Substitutions in an antibody Fv against a bacterial capsid cement protein

The target, a capsid cement protein: MITAPPQLQANGNIYPSRFVMVDPSDNAKCIQATANAKVIGVSQVGTNYPPITDSSITVAGYAAIDGQNVELHTLGQVCHVEAGDVFAAGDYLKSDGDGKAIKIATTGTTLQRYGAQALEAATAAGQKIRCYIMPGSERPAIA

The starting Fv, heavy and light variable domains: VH: EVQLVQSGAEVKKPGESLKISCKGSGYDFTEYFIGWVRQMPGKGLEWMGIIDPEPNQIRYSPSFQGQVTISADKSISTAYLQWSSLKASDTAMYYCARVSASTRMYKFWGQGTLVTVSS VL: DIQMTQSPSSLSASVGDRVTITCRASQSIKKYLNWYQQKPGKAPKLLIYAADYLDSGVPSRFSGSGSGTDFTLTISSLQPEDFATYYCQQRRGYSSTFGQGTKVEVK

Co-folded model of the target and the binder:
């Protein structure tokens, strides 16, 4: 397995520890993942600033800003992902509308596109939890 | 749940000032932009501008540049649209919408604020 | 400044009809195009983003296509709740432009 992350530029802003997808409007870019998206990885923590001009402008809180290369955790890596809801260790995790991790649906007819498996429980939205990155899909069992 | 609640309908006279509001709840206000859209009676949607409330960066439509002021107060999760001197032609419905910084989707909309400007 | 031109401005259709609405940009917007539905007295509702991605909860009879300058919204079998005005929106940057709208009316 190749360990190098994909080399895609952000289209818009990407927060740390969020699911990331190829931009459906421009396949040379990536974006914070949308609900139930086919994800390519999880954004890394630690890229908090835009490129600095002569004026020393500083903006905090992003993994990447528009036009920056995005550093991703990819298939087979363990990383932290931000929870969008509660879930248990072992649950398969898909993107919500903001690239946050939520448990895949266990009922219904929609193909579930997970990006990771939880390695610990989330007890509230906003928690950063350890996960194993393993993109895949599962059709829910009919109850 | 994500909600955008706009201030109530306004009846004004030409020359008066007005500031209408759009309060967001159920999400981190600073992660998203707020867009403003005008709809004159019986007409289509017109994009007015967009604000990133952190760091308070604004883009205006050329048609509205200098005509209105868009602002935000992140401490109360509220965006504003403001006129210094209303005209009768400002009579319209005004919508705010939450805009994803990454997908630029206008998915969550306020209920609209009807502004009526007549003598 | 990117202009968006919708066609037609209005159309009459019956339940069950296939409806096609087009939108043309004055310059390439790649797939930075959204479609919205609006009913009288209501805020617009997002149907499609990125030209052909259906928003969650939107019925599968709605579909979008196109890239660059020419875009199409299709309703495969019109339902009674689909009589409304439809708008395209370009959003290539953080600035945006709406088309003038297409009113879909009962025949």
């Amino acid at each position: 397995m190749i360990t190098a992350p994909p080399q895609l530029q952000a289209n818009g802003n990407i927060y740390p520890s969020r699911f990331v997808m190829v931009d459906p409007s421009d396949n040379a870019k990536c974006i914070q993942a949308t609900a139930n998206a086919k994800v390519i990885g999880v954004s890394q923590v630690g890229t908090n600033y835009p490129p600095i001009t002569d004026s020393s402008i500083t903006v905090a809180g992003y993994a990447a800003i528009d036009g920056q290369n995005v550093e991703l955790h990819t298939l087979g890596q363990v990383c932290h992902v931000e929870a969008g809801d509660v879930f248990a260790a072992g649950d398969y995790l898909k993107s919500d509308g903001d690239g946050k991790a939520i448990k895949i649906a266990t009922t219904g007819t929609t193909l579930q596109r997970y990006g990771a498996q939880a390695l610990e429980a989330a007890t509230a939205a906003g928690q950063k939890i350890r996960c194993y990155i393993m993109p895949g899909s599962e059709r829910p069992a009919i109850a | 749940e994500v909600q955008l609640v706009q201030s109530g309908a306004e009846v004004k006279k030409p020359g008066e000032s007005l500031k209408i509001s759009c309060k967001g709840s159920g999400y981190d206000f600073t992660e998203y932009f707020i867009g403003w859209v005008r709809q004159m009676p019986g007409k289509g949607l017109e994009w007015m501008g967009i604000i990133d409330p952190e760091p308070n960066q604004i883009r205006y439509s050329p048609s509205f540049q200098g005509q209105v002021t868009i602002s935000a107060d992140k401490s109360i999760s509220t965006a504003y649209l403001q006129w210094s001197s209303l005209k009768a032609s400002d009579t319209a419905m005004y919508y705010c919408a939450r805009v994803s910084a990454s997908t630029r989707m206008y998915k969550f909309w306020g209920q609209g604020t009807l502004v009526t400007v007549s003598s | 400044d990117i202009q968006m031109t919708q066609s037609p401005s209005s159309l009459s259709a019956s339940v069950g009809d296939r409806v096609t609405i087009t939108c043309r940009a004055s310059q390439s917007i790649k797939k930075y195009l959204n479609w919205y539905q609006q009913k009288p007295g209501k805020a617009p509702k997002l149907l499609i983003y990125a030209a052909d991605y259906l928003d969650s909860g939107v019925p599968s009879r709605f579909s979008g296509s196109g890239s660059g300058t020419d875009f199409t919204l299709t309703i495969s079998s019109l339902q009674p709740e689909d009589f409304a005005t439809y708008y395209c929106q370009q959003r290539r940057g953080y600035s945006s432009t709406f088309g003038q709208g297409t009113k879909v009316e009962v025949k």

The site was mostly loops, including target N11 to Y15 and D23 to D26, alongside strand residues R18 and C30 to Q32. At the start, heavy E31 formed a salt bridge with target R18, heavy Y32 hydrogen-bonded to target D98, and heavy R104 to target N11. The light chain covered target P24 to D26 and reached N11 and T34.

Nothing was tested at the bench: all structures and binding outcomes here were computed. Numbering runs sequentially along each chain, not by an antibody scheme. Each round was built on the best design up to then, called the template.

1. With light K30->P and Y32->R, binding was predicted to be poorer. In CDR-L1, K30 had made a salt bridge with target D26, while the Y32 ring lay against target N11, S25 and D26 and hydrogen-bonded to N11. The variant could not be placed reliably on the target. Proline removes the charge and arginine the flat ring, so either could have been responsible. Neither was kept.

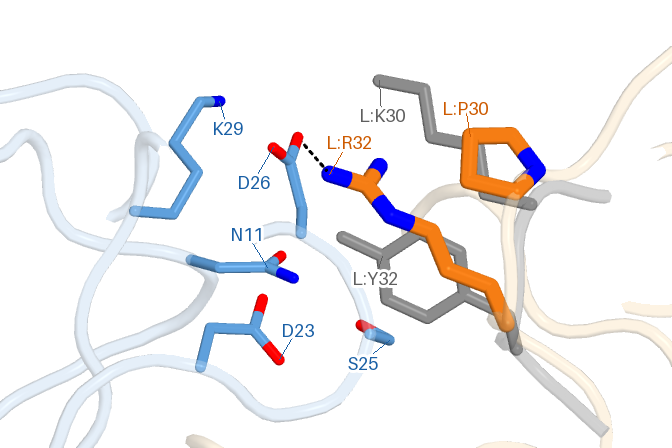
Light K30->P and Y32->R near target N11, S25 and D26, with old side chains gray, new ones orange and target residues blue. Here and below, any dashes link polar atoms that lie close in one sampled model; the discussion ignores those that don't recur across predictions.

2. Heavy Y32->F came next, and the computed outcome was an improvement. This CDR-H1 tyrosine had both rested against target D98 and hydrogen-bonded to it. Phenylalanine kept the ring contact without the bond, and heavy T103 gained a contact with target I31. The hydroxyl was apparently dispensable, perhaps because its bond did not repay the cost of shedding water. F32 went into the template.

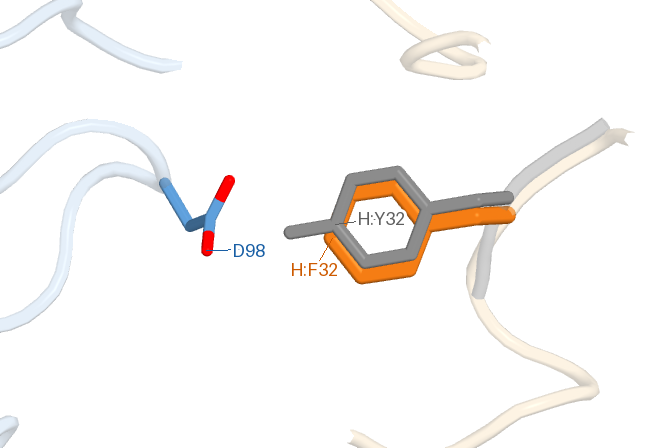
Heavy Y32->F beside target D98.

3. Heavy S102->N probably impaired binding. The CDR-H3 serine had hydrogen-bonded to the backbone of target Q32. Asparagine did so too and also leaned on target I31, but the backbone hydrogen bond between neighbouring heavy A101 and target N13 disappeared. The larger side chain may have nudged the loop out of position. Serine stayed.

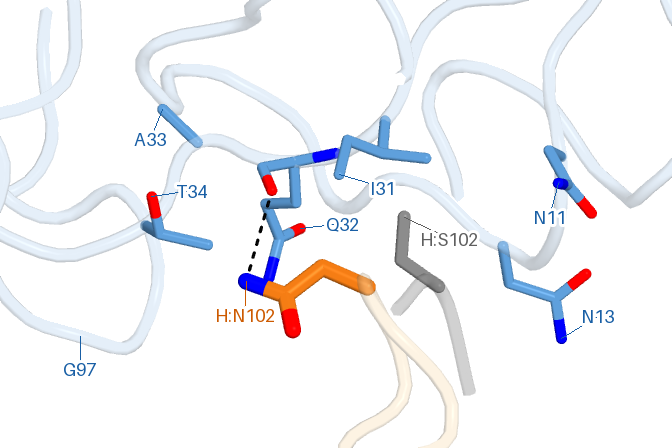
Heavy S102->N among target N13, I31 and Q32.

4. Under heavy F33->L and R98->V, modelled binding was severely impaired. F33, in CDR-H1, had only grazed target N13, whereas heavy R98, at the base of CDR-H3, had formed a salt bridge with target D98. No dependable complex emerged. Losing that charge pair is a plausible cause, though the smaller residue at heavy 33 could also have mattered. Both were discarded.

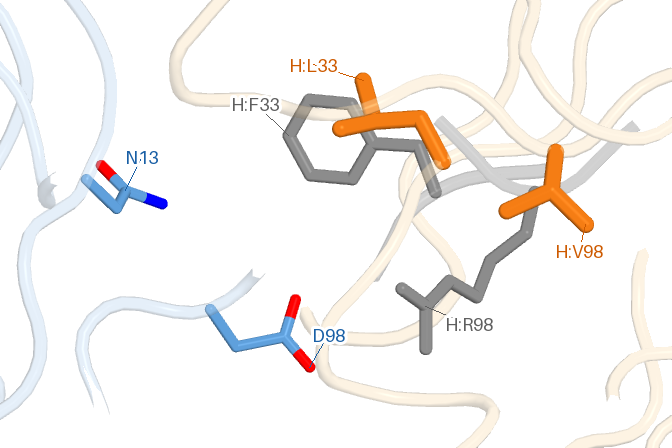
Heavy F33->L and R98->V with target N13 and D98.

5. Heavy F33->T with S102->R, set against the template, was expected to bind far more weakly. These replaced the ring near target N13 with a short polar group, and the serine bonded to the target Q32 backbone with a long charged chain. The variant had no trustworthy binding position. Crowding at heavy 102 would fit the asparagine result, but this round could not separate the two substitutions. The template was unchanged.

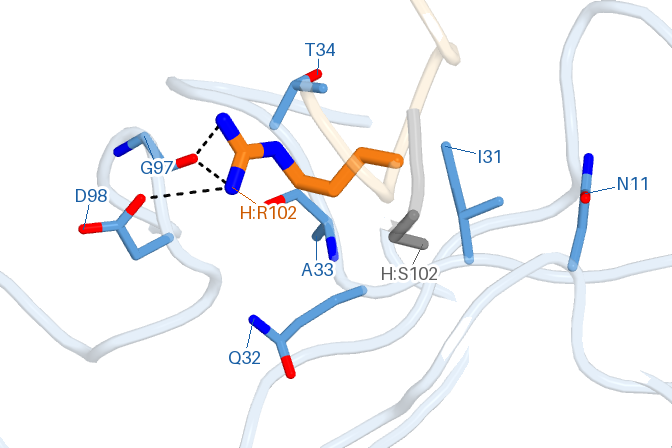
Heavy S102->R near target N11, I31 and Q32.

6. With heavy S102->L and light Y49->D, predicted binding weakened sharply. Leucine had no hydroxyl to offer the target Q32 backbone. Light Y49, a framework residue, had lain against target T34 and hydrogen-bonded to it, and aspartate is much shorter and charged. The complex could not be modelled with confidence, so the share of each was unclear. Both were dropped.

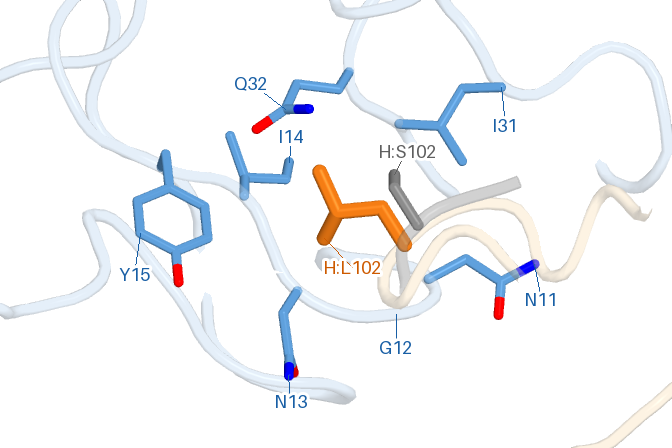
Heavy S102->L, with the variant laid onto the template's pose, near target N11, G12, I31 and Q32.

7. Once heavy F33->W and T103->P were made, binding was likely to be far better. The direct contacts changed little: W33 only brushed target N13 and Y62, and P103 sat against target I31 as threonine had. Elsewhere, heavy E31 gained a salt bridge with target K100, heavy S102 settled against target G12, and light K30 against target D26, while light Y32 lost its hydrogen bond to target N11. Proline may have stiffened CDR-H3 in a useful shape, and tryptophan may have filled space better, but neither was tried alone. Both entered the template.

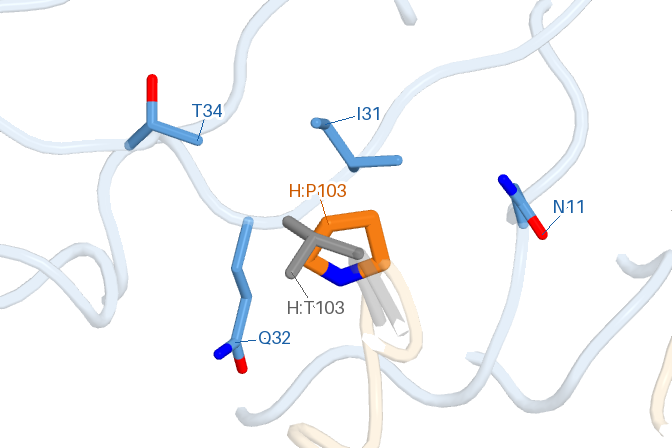
Heavy T103->P beside target N11, I31 and Q32.

8. Heavy S102->R was paired with light Y94->K, and the computed result was a steep decline. By now S102 was nestled against target G12 and Q32, hydrogen-bonding to the backbones of N11 and Q32. Y94, in CDR-L3, had only skimmed target N13 and D66. No reliable arrangement was found for the variant. Arginine was the likelier culprit, since it displaced the more closely engaged residue. Neither was retained.

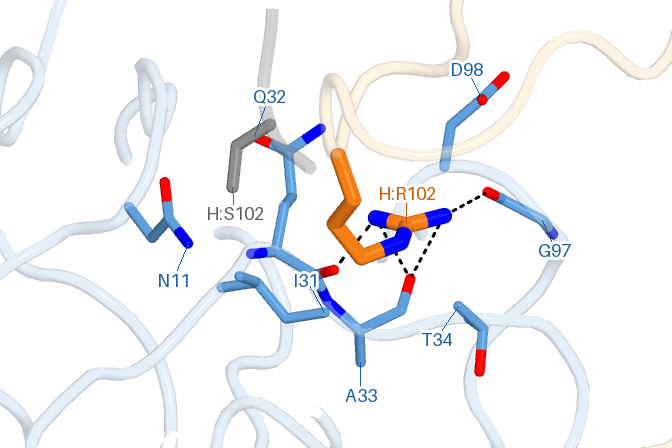
Heavy S102->R near target N11, Q32 and T34.

9. Heavy P55->V probably made no difference to binding. This CDR-H2 proline had no lasting contact with the target, and valine reached target T58. Heavy E31 also came close to target E82, which has the same charge. The new contact may have been too peripheral to count, or offset by that repulsion. Proline remained.

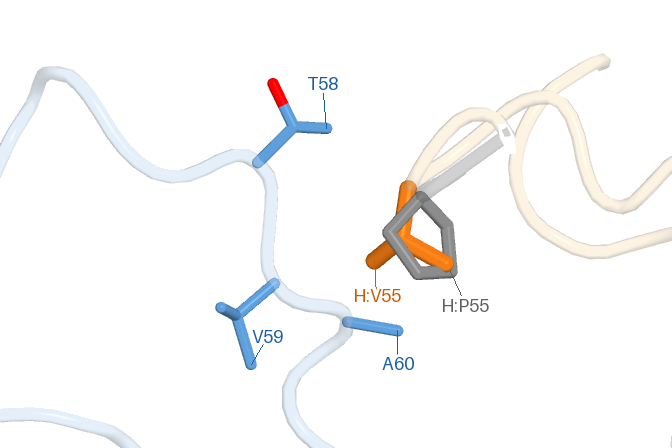
Heavy P55->V near target T58, V59 and A60.

10. Binding under heavy F32->N and light K31->S was predicted to be impaired. Asparagine gave up the ring's contact with target D98. Serine in CDR-L1 still touched and hydrogen-bonded to target S25, but lost the backbone-to-backbone bond lysine had made there. Heavy E31 lost its salt bridge with target K100 and heavy S102 its snug contact with target Q32, although light Y32 regained its bond to target N11. The loss of the ring would fit round 2, but both chains had loosened. The template stood.

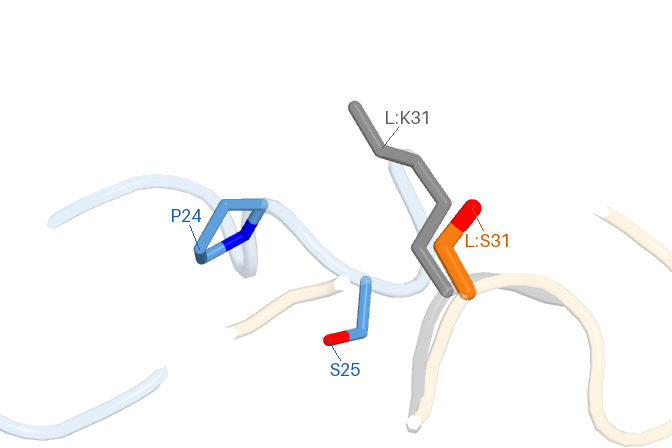
Light K31->S beside target P24 and S25.

11. Compared with the template, the variant with heavy R104->H and light A50->D was modelled as binding much more weakly. R104, in CDR-H3, had a hydrogen bond to target N11 and a salt bridge with target D66. A50, in CDR-L2, had rested on target P24. The variant found no convincing position. Histidine is shorter and mostly uncharged, while aspartate would bring negative charge to a loop already carrying target D23 and D26. Either might have hurt, and both were rejected.

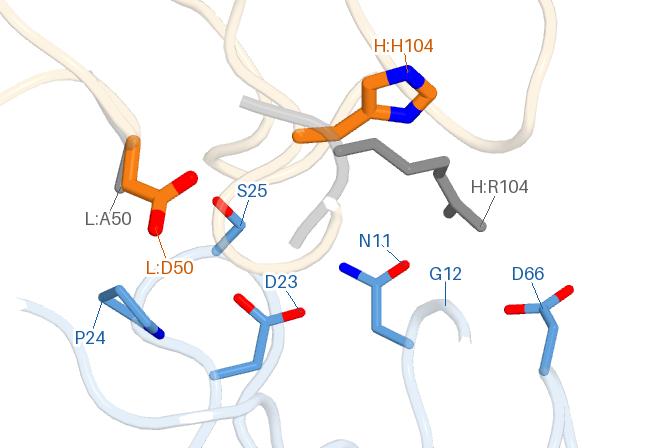
Heavy R104->H and light A50->D, laid onto the template's pose, near target N11, D23, P24 and D66.

12. With heavy S102->R alone, predicted binding fell a long way. The serine had fitted against target G12 and Q32 and bonded to the N11 and Q32 backbones, and with arginine no credible complex formed. This substitution was therefore enough to account for round 8, and possibly round 5. Together with the asparagine and leucine variants, it suggested a tight space suited to a small hydrogen-bonding side chain. Serine was kept.

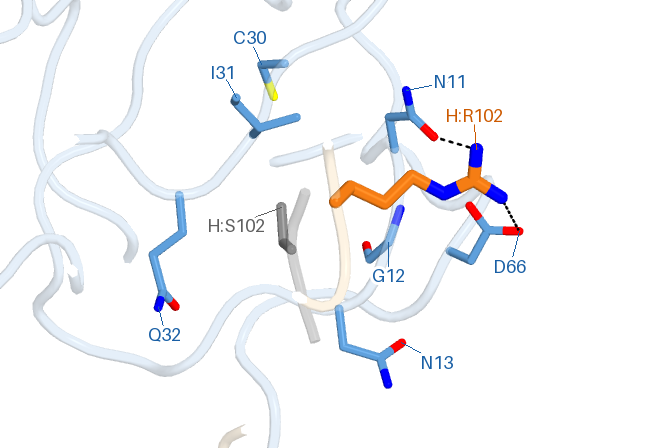
Heavy S102->R among target N11, G12, I31 and Q32.

13. When heavy D52->E and A101->P were introduced, binding was likely to be better. In CDR-H2, aspartate had scarcely reached target Y62, whereas the longer glutamate lay against it and hydrogen-bonded to it. P101 kept alanine's backbone bond and contact with target N13 and added contact with Y62. Heavy W33 now pressed against N13 and hydrogen-bonded to Y62, and light Y94 gained a bond to N13. The gain plausibly came from enclosing these two target residues, though it could not be assigned to either substitution. Both joined the template.

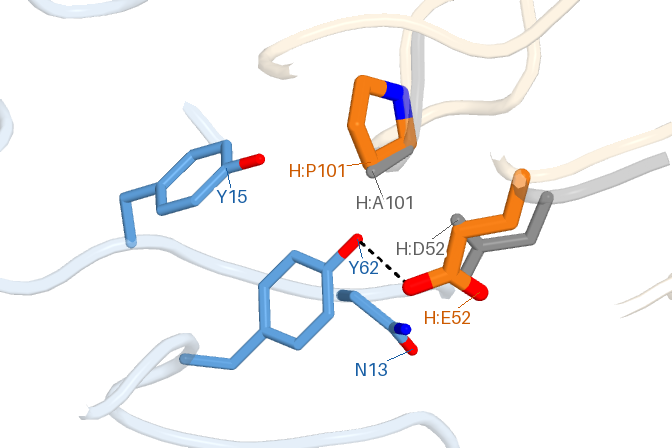
Heavy D52->E and A101->P around target N13, Y15 and Y62.

14. Heavy P55->V was tried on the new template, and the computed outcome was no real change. Valine again touched target T58 where proline had no steady partner, while light Y94 lost its bond to target N13. As in round 9, reaching this edge of the site seemed to add little, and valine was not adopted.

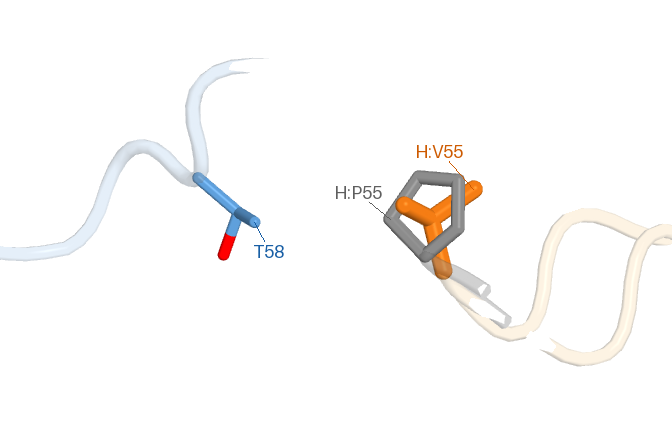
Heavy P55->V next to target T58.

15. Heavy R104->Q with light Y94->F probably left binding about the same. Glutamine lost the salt bridge with target D66 and the bond to N11, keeping only faint contact with N11 and G12. Phenylalanine stayed against target D66 but could not hydrogen-bond to N13, and light A50 slipped off target S25. These polar contacts were apparently worth less than they looked. That shifted suspicion in round 11 toward light A50->D, without clearing histidine. The template was retained.

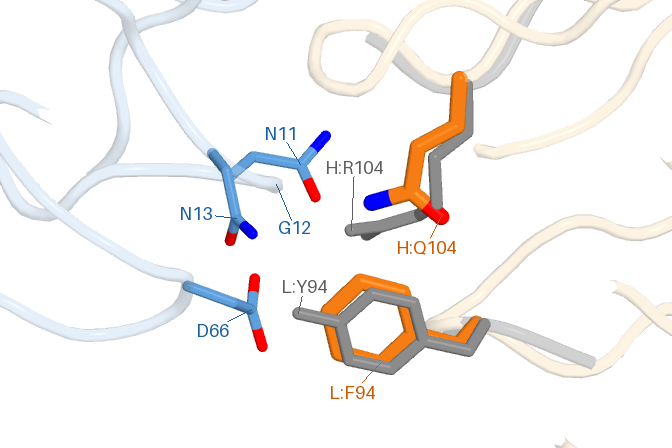
Heavy R104->Q and light Y94->F near target N11, G12, N13 and D66.

16. Under heavy P55->V and R104->Q, modelled binding was preserved. Valine, unlike proline, met target T58 and A60. Glutamine this time kept the hydrogen bond to target N11 and lay against G12, and light A50 again lost contact with target S25. The salt bridge to target D66 once more seemed optional, perhaps because water competed for it. Neither substitution was carried forward.

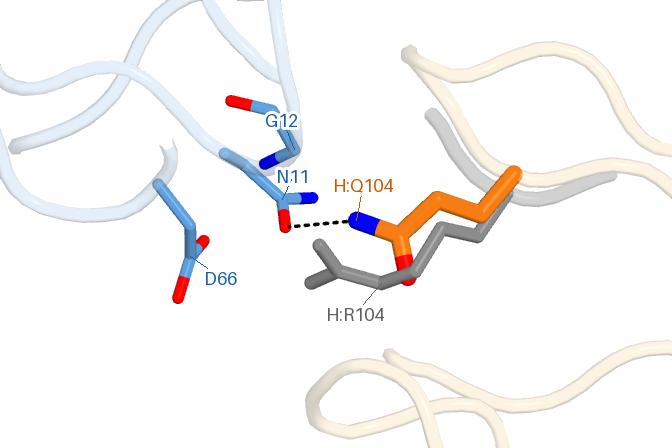
Heavy R104->Q beside target N11, G12 and D66.

17. Heavy N56->D with light Y94->F was expected to bind about as well as the template. Neither asparagine nor aspartate at this CDR-H2 position had steady contact with the target. Phenylalanine held the ring against target D66 without the bond to N13, and light A50 lost its contact with target S25. As in round 15, the tyrosine hydroxyl appeared to matter little. Neither was kept.

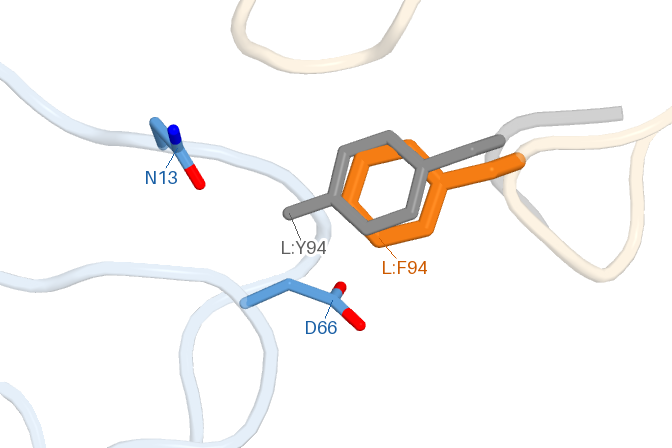
Light Y94->F near target N13 and D66.

The best design overall was the template from round 13, carrying heavy Y32->F, F33->W, D52->E, T103->P and A101->P with an unchanged light chain. It was predicted to bind far better than the starting Fv, with a confidently modelled interface.

Its sequence: VH: EVQLVQSGAEVKKPGESLKISCKGSGYDFTEFWIGWVRQMPGKGLEWMGIIEPEPNQIRYSPSFQGQVTISADKSISTAYLQWSSLKASDTAMYYCARVSPSPRMYKFWGQGTLVTVSS VL: DIQMTQSPSSLSASVGDRVTITCRASQSIKKYLNWYQQKPGKAPKLLIYAADYLDSGVPSRFSGSGSGTDFTLTISSLQPEDFATYYCQQRRGYSSTFGQGTKVEVK

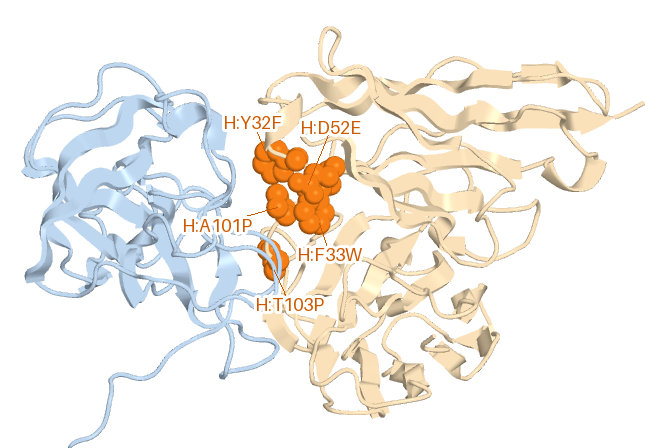
The whole final complex, with the target pale blue, the binder pale orange and side chains that differ from the start as orange spheres.

For this target, the predictions favored a compact CDR-H3 fitted against target N11 to N13, I31 and Q32. The clearest preference was serine at heavy 102, small enough to tuck in and bond to the target backbone, flanked in the best design by prolines at 101 and 103. They also favored phenylalanine at heavy 32 against target D98, and tryptophan at heavy 33 with glutamate at heavy 52 around target Y62, although those two arrived only in paired substitutions. Heavy E31 supplied negative charge for target R18 and K100. On the light chain, K30 supplied positive charge for target D26, while K31, the rings of Y32 and Y53, and the small A50 covered the target P24 to D26 loop.

Heavy 55, 56 and 104 and the hydroxyl of light Y94 looked tolerant of conservative or peripheral changes, with no predicted gain. The main thing to avoid was a larger side chain at heavy 102. On the weaker evidence of paired substitutions, the predictions also argued against removing the rings at heavy 32 and 33 or light 32, losing the charge of heavy R98 or light K30, and placing aspartate at light 49 or 50.